The surface that the nanobody covered was built mainly from the two ends of the target chain: an extended, largely hydrophobic C-terminal segment and an N-terminal loop, flanked by aromatic side chains from the helices and a neighboring strand. The target was a DUF493 domain-containing protein from Cyclobacteriaceae.

Target sequence: MMKKEFNKAAFKEKLDEQTSFPALYMFKFIVPSGKEDEVRGLLPKHEVVFKESAKGTYVSATIKAMMRDSQSIIEVYERASKIEGIISL

Starting nanobody: EVQLVESGGRLVRTGGSLRLSCAASGSMSGVKHLGWFRQAPGKEREVVALINRDDGYSWHADFVKGRFTISRDNAKNTVYLQMNSLKPEDTAVYYCAAFQGSVLAAYWGQGTQVTVSS

This is the structural model for those sequences.
């Protein structure tokens, strides 16, 4: 049984089929409380909207950004994956 | 490699309660998170609640604040969603997901329909 893996090529193809670039893209993440500065570093020129959970152990983060192409979107997800405890939605 | 089966969805009245179950089977190697998502007709799938398999920390979306609680039973590889004070806007297909760090590489169940009537 093969592991479930993120297929970057398939995701890029789907983005290119469904999107006319440049386009507004919404990134959504869930991170442990305390990781907010690392999330801001993903797209430093863009505002990040954070919302705390009711329990306060995780925060949600939303970044709306005009993305030039599908590859630039994938690169954000790749950088995000290095943030400890991050969940990319 | 991971199979997820949701159960417990049904028709309930506004104000009612319902408990969803998601049984996971297969190899759980590499699965760090389990969660519940929902999708109403014509809307995008949205995250409802997430739980970390290792430490049990959970996150709940603001729109379910105080009404829904995710929990787990690691011995049974099962995750639950206790849904209280149900509203018509909670009507959706509820999906269980298992993943490491990204829902783009998640395993998904087939979904269970929850319908909340006036």
């Amino acid at each position: 049984m093969m592991k479930k893996e993120f297929n970057k090529a398939a995701f890029k193809e789907k983005l290119d089929e469904q999107t006319s670039f440049p386009a507004l893209y919404m990134f959504k993440f869930i991170v442990p409380s305390g990781k907010e500065d690392e999330v801001r570093g993903l797209l430093p020129k863009h505002e990040v909207v954070f919302k705390e959970s009711a329990k306060g152990t995780y925060v949600s983060a939303t970044i709306k950004a005009m993305m030039r192409d599908s590859q630039s979107i994938i690169e954000v997800y790749e950088r995000a994956s290095k943030i400890e405890g991050i969940i990319s939605l | 490699e991971v199979q997820l089966v949701e159960s417990g969805g049904r028709l309930v009245r506004t104000g009612g309660s319902l408990r969803l179950s998601c049984a996971a089977s297969g190899s759980m190697s590499g699965v760090k998170h389990l969660g519940w998502f929902r999708q109403a007709p014509g809307k995008e799938r949205e995250v409802v609640a997430l739980i970390n398999r290792d430490d049990g920390y959970s996150w709940h979306a603001d729109f379910v604040k105080g009404r829904f609680t995710i929990s787990r039973d690691n011995a049974k590889n099962t995750v639950y969603l206790q849904m209280n004070s149900l509203k018509p806007e909670d009507t959706a297909v509820y999906y269980c997901a298992a993943f490491q760090g990204s829902v783009l590489a998640a395993y998904w169940g087939q979904g269970t329909q929850v319908t909340v009537s006036s």

All structures, and the effect of every mutation, were computed by a model rather than measured. Residues are numbered sequentially along each chain, without an antibody scheme.

At the start, binder G101 and V103 in CDR3 made backbone hydrogen bonds with target S88, while binder H33, L50 and F99 gathered around target I87. Each variant was compared with the baseline, the best design up to that point.

## Variant 1: A105P

The CDR3 mutation A105P was predicted to destabilize the complex severely. The alanine had rested against target K4, E5 and F6, whereas the variant could not be placed on the target with confidence. Proline restricts the backbone and lacks an amide hydrogen, so it may have prevented CDR3 from lying along this loop. A105 was retained.

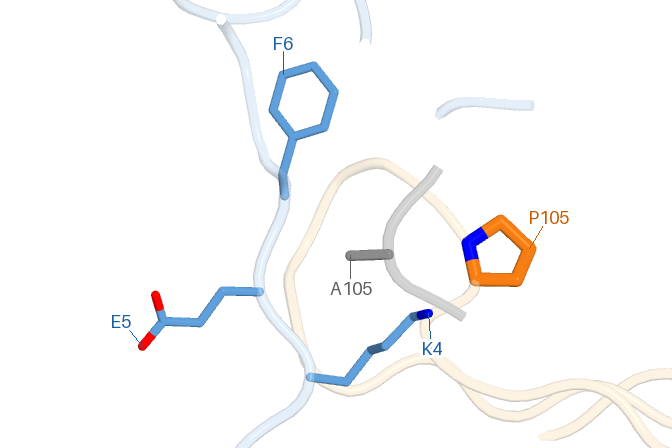
A105P is overlaid on the baseline pose, with the old side chain in gray, the new one in orange, and target K4, E5 and F6 in blue. The close-ups each come from a single predicted structure, whose polar contacts are dashed; the text follows the consensus of the predictions, so the two can differ.

## Variant 2: V103E

With V103E in CDR3, the nanobody was far less likely to bind, by the model. Valine had paired its backbone with target S88 and packed against target L89; glutamate gave no reliable binding geometry. Burying a charge beside a leucine was a plausible cost, and the mutation was dropped.

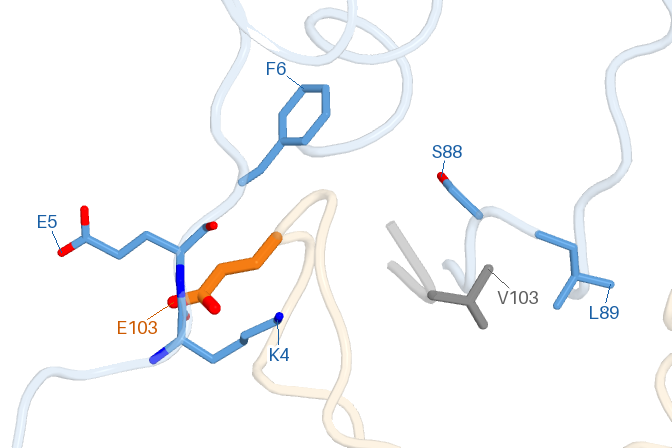
V103E is laid onto the baseline pose beside target K4, E5, F6, S88 and L89.

## Variant 3: V103Y

V103Y also strongly destabilized the predicted complex. No dependable arrangement emerged to replace valine's contacts with target S88 and L89. Because tyrosine is uncharged, the result suggested that space, as well as polarity, was limiting here. The starting design remained the baseline.

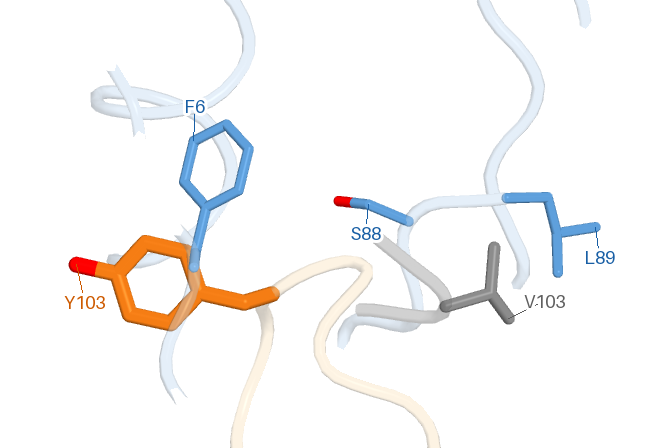
V103Y is superimposed on the baseline pose with target F6, S88 and L89.

## Variant 4: H33F

H33F, in CDR1, was predicted to stabilize the complex and was carried forward. Both rings packed against target I87, so the partner was unchanged. Phenylalanine lacks histidine's polar nitrogens, which probably made it a better neighbor for an aliphatic side chain.

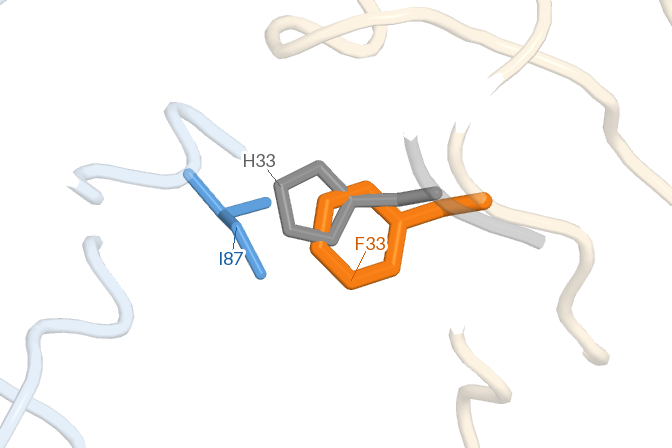
H33F is shown with target I87.

## Variant 5: G101T

The model rated the CDR3 variant G101T less likely to bind. The backbone hydrogen bond with target S88 survived, and binder W59 gained contact with target Y58, so the contacts did not explain the loss. Glycine may have allowed a loop conformation that was awkward for threonine, and it was kept.

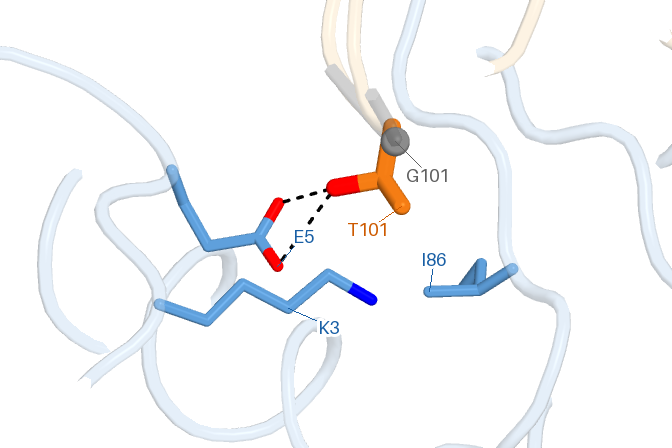
G101T appears alongside target K3, E5 and I86.

## Variant 6: Y57S

Y57S in CDR2 made binding more likely, by the model, and joined H33F in the baseline. The binder's tyrosine had leaned on target T57 and Y58. Serine kept only the contact with target Y58 but added a hydrogen bond to it, and binder W59 now packed on that ring too. The small hydroxyl side chain seemed to suit this site better than a bulky aromatic one.

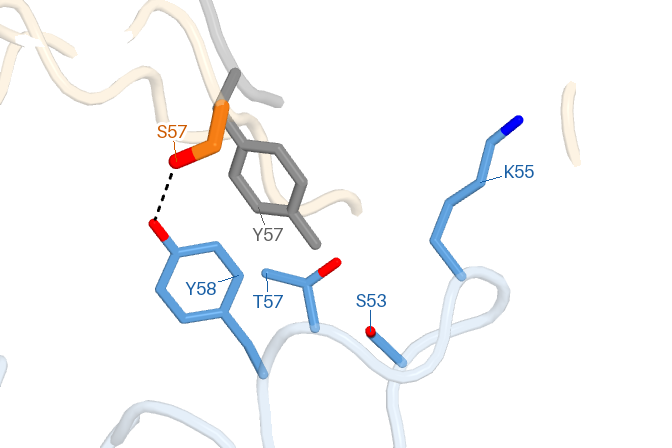
Y57S is shown among target S53, K55, T57 and Y58.

## Variant 7: V103I

V103I left the predicted stability essentially unchanged. Isoleucine preserved both the backbone pairing with target S88 and the packing on target L89, while binder Y107 gained a hydrogen bond to the backbone of target M2. Together with glutamate and tyrosine, this pointed to a preference for compact, β-branched hydrophobic residues, which favor an extended backbone. Valine stayed.

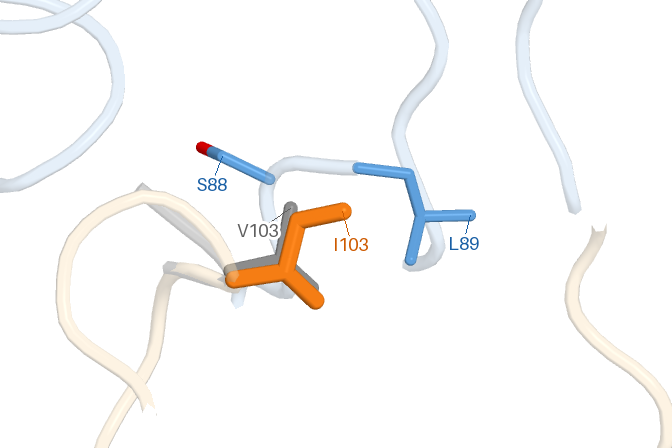
V103I is drawn with target S88 and L89.

## Variant 8: S102Y

The CDR3 mutation S102Y was predicted to destabilize the complex. Serine had only grazed target S88, whereas tyrosine packed on target F6, Y77, S81 and S88 and hydrogen-bonded to the Y77 backbone. Binder K32 also gained a salt bridge with target E84, and binder A106 a backbone hydrogen bond to target K4, but binder F37 lost target L89. The large ring may have shifted the nanobody into a poorer fit despite the added contacts. It was not kept.

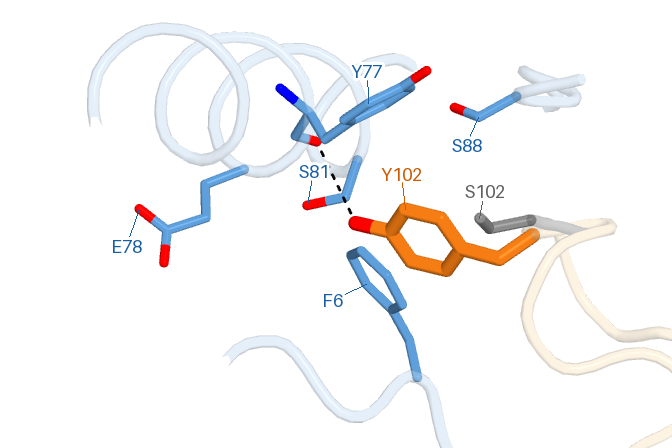
S102Y is shown with target F6, Y77, E78, S81 and S88.

## Variant 9: A105G

A105G lowered the modelled likelihood of binding. Alanine's packing on target K4, E5 and F6 dwindled to a light touch on E5 and F6. Binder V47 lost target L89, although binder K65 reached target A54. Alanine, which was retained, apparently supplied a useful methyl group without glycine's flexibility or proline's constraint.

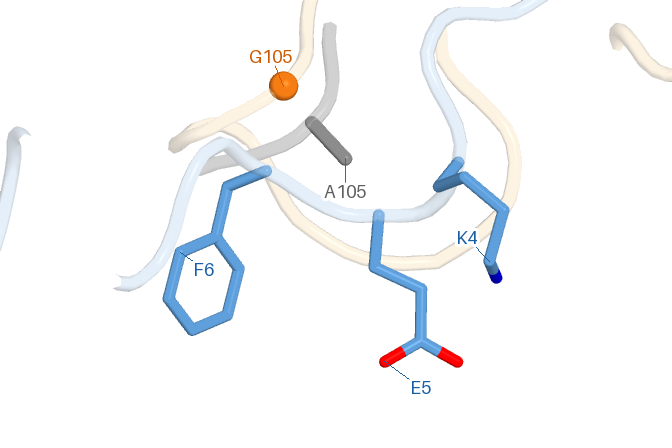
A105G appears beside target K4, E5 and F6.

## Variant 10: L104K

With L104K in CDR3, the nanobody was about as likely to bind as the baseline, by the model. Lysine kept leucine's contacts with target F6, F11 and Y77, presumably through its methylene chain, and hydrogen-bonded to the backbone of target L89. Binder K32 gained a salt bridge with target E84, while binder F37 lost its packing on target L89. Gains and losses may have cancelled, and leucine remained.

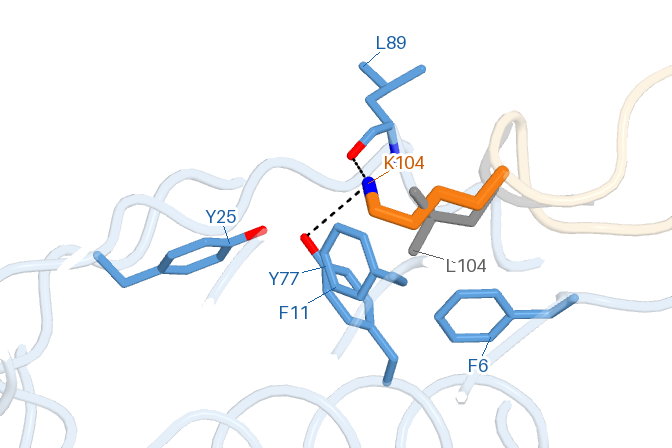
L104K is drawn with target F6, F11, Y25, Y77 and L89.

## Variant 11: K32R

K32R in CDR1 had little effect on predicted stability. Lysine had merely brushed target E84 and G85, and arginine formed a salt bridge with E84. Such pairs often contribute little near solvent, where water competes for both charges. The mutation was not adopted.

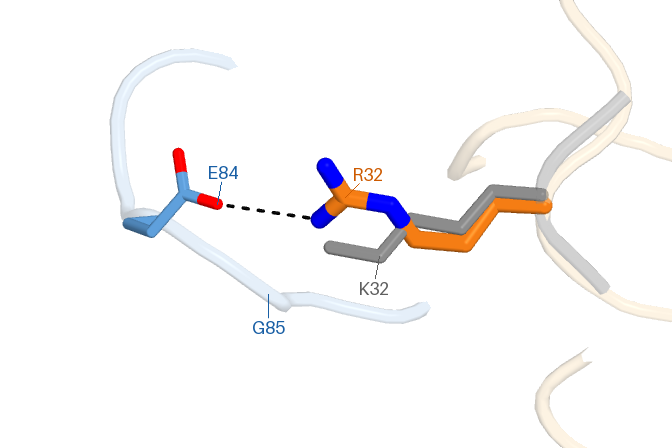
K32R is shown next to target E84 and G85.

## Variant 12: F33R

By the model, F33R made binding much less likely. Phenylalanine had covered target I87, and with arginine no trustworthy complex was obtained. The order of phenylalanine, then histidine, then arginine was consistent with a hydrophobic site that penalized polarity. F33 stayed in the baseline.

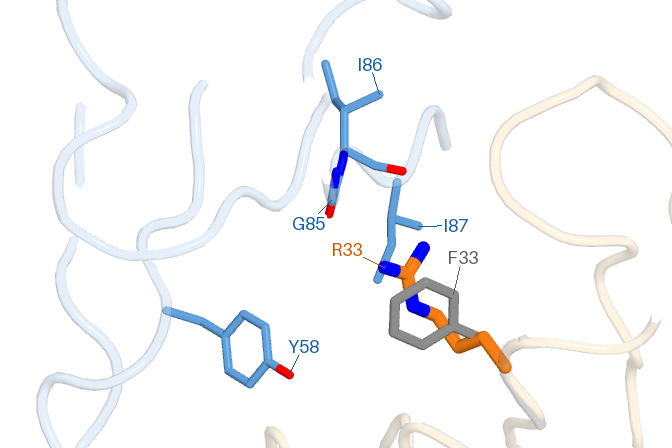
F33R is overlaid on the baseline pose with target Y58, G85, I86 and I87.

## Variant 13: N52I

A large destabilization was predicted for N52I in CDR2. Asparagine had made only marginal contact with target Y58, yet the variant's placement was uncertain. The contacts offered no explanation, though asparagine may have helped hold the loop's shape. It was retained.

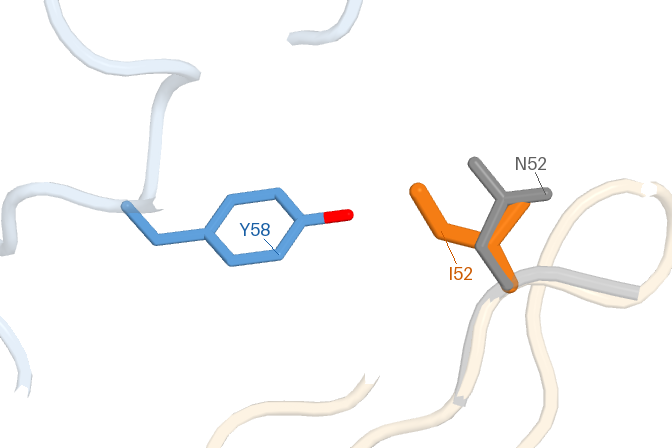
N52I is laid onto the baseline pose near target Y58.

## Variant 14: F99M

F99M in CDR3 was predicted to stabilize the complex and entered the baseline. Phenylalanine had packed on target I87, whereas methionine scarcely reached it, so added contact could not account for the gain. A flexible, unbranched chain may have fitted more easily among the binder residues surrounding that isoleucine.

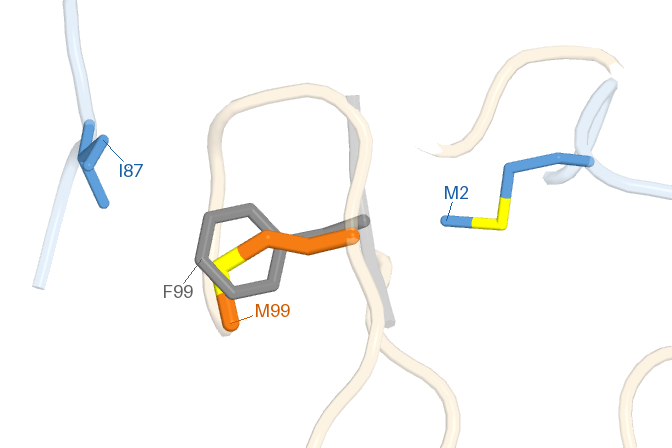
F99M is shown with target M2 and I87.

## Variant 15: M99I

The M99I variant was far less likely to bind, by the model. Both residues touched target I87 only lightly, leaving the difference unexplained by contacts. Unlike methionine and phenylalanine, isoleucine branches at its β-carbon, which may have crowded the base of CDR3. Methionine was kept.

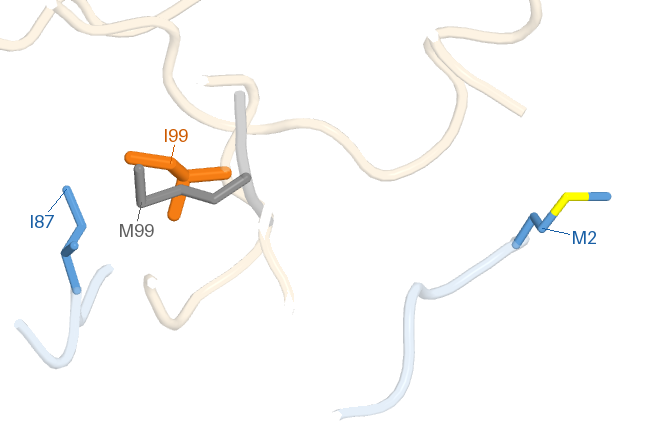
M99I appears with target M2 and I87.

## Variant 16: S27F

Predicted stability was much the same after S27F in CDR1. Phenylalanine turned serine's glancing contact with target M1 into packing, and binder Y107 gained a hydrogen bond to the backbone of target K4. Chain ends are often mobile, which could explain the lack of benefit. The baseline was unchanged.

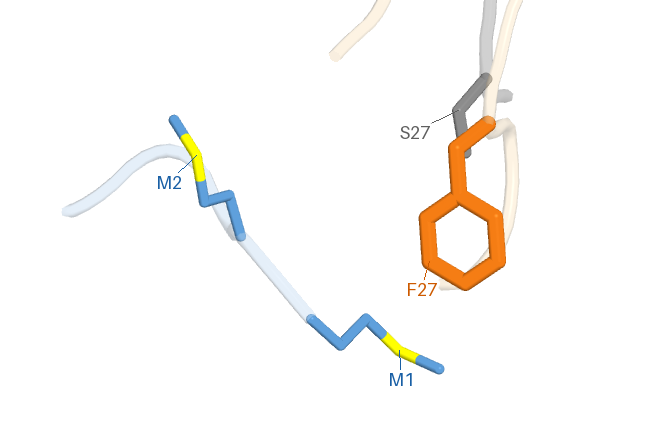
S27F is drawn beside target M1 and M2.

## The resulting design

The best design combined H33F, Y57S and F99M and was, by the model, far more likely to bind than the starting nanobody, with a confidently predicted interface.

Final nanobody: EVQLVESGGRLVRTGGSLRLSCAASGSMSGVKFLGWFRQAPGKEREVVALINRDDGSSWHADFVKGRFTISRDNAKNTVYLQMNSLKPEDTAVYYCAAMQGSVLAAYWGQGTQVTVSS

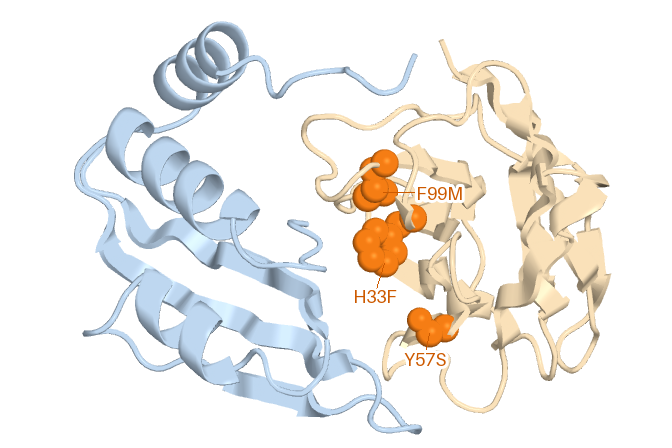
The whole final complex is shown with the target in pale blue, the binder in pale orange, and the side chains changed by H33F, Y57S and F99M as orange spheres.

The predictions favored a binder that paired with the target's C-terminal backbone and enclosed its hydrophobic side chains. Backbone pairing with target S88 was best served by glycine at binder position 101 and valine or isoleucine at 103. Around target I87, the preferred binder residues were phenylalanine at 33 and methionine at 99, alongside L50, while binder F37 and V47 covered target L89. Against the target's N-terminal loop and aromatic patch, binder position 105 favored alanine, and 104 accepted the aliphatic chain of leucine or lysine. On the strand side, binder S57 hydrogen-bonded to target Y58, binder W59 packed on target I30 and Y58, and binder D62 formed a salt bridge with target K51.

In the binder, the predictions argued against arginine at 33, glutamate or tyrosine at 103, tyrosine at 102, proline or glycine at 105, and the β-branched residues tried at 52, 99 and 101. Extra contacts with target M1 or E84 brought no clear predicted gain, so the fit around target Y58 and I87 to L89 appeared to matter more than enlarging the interface.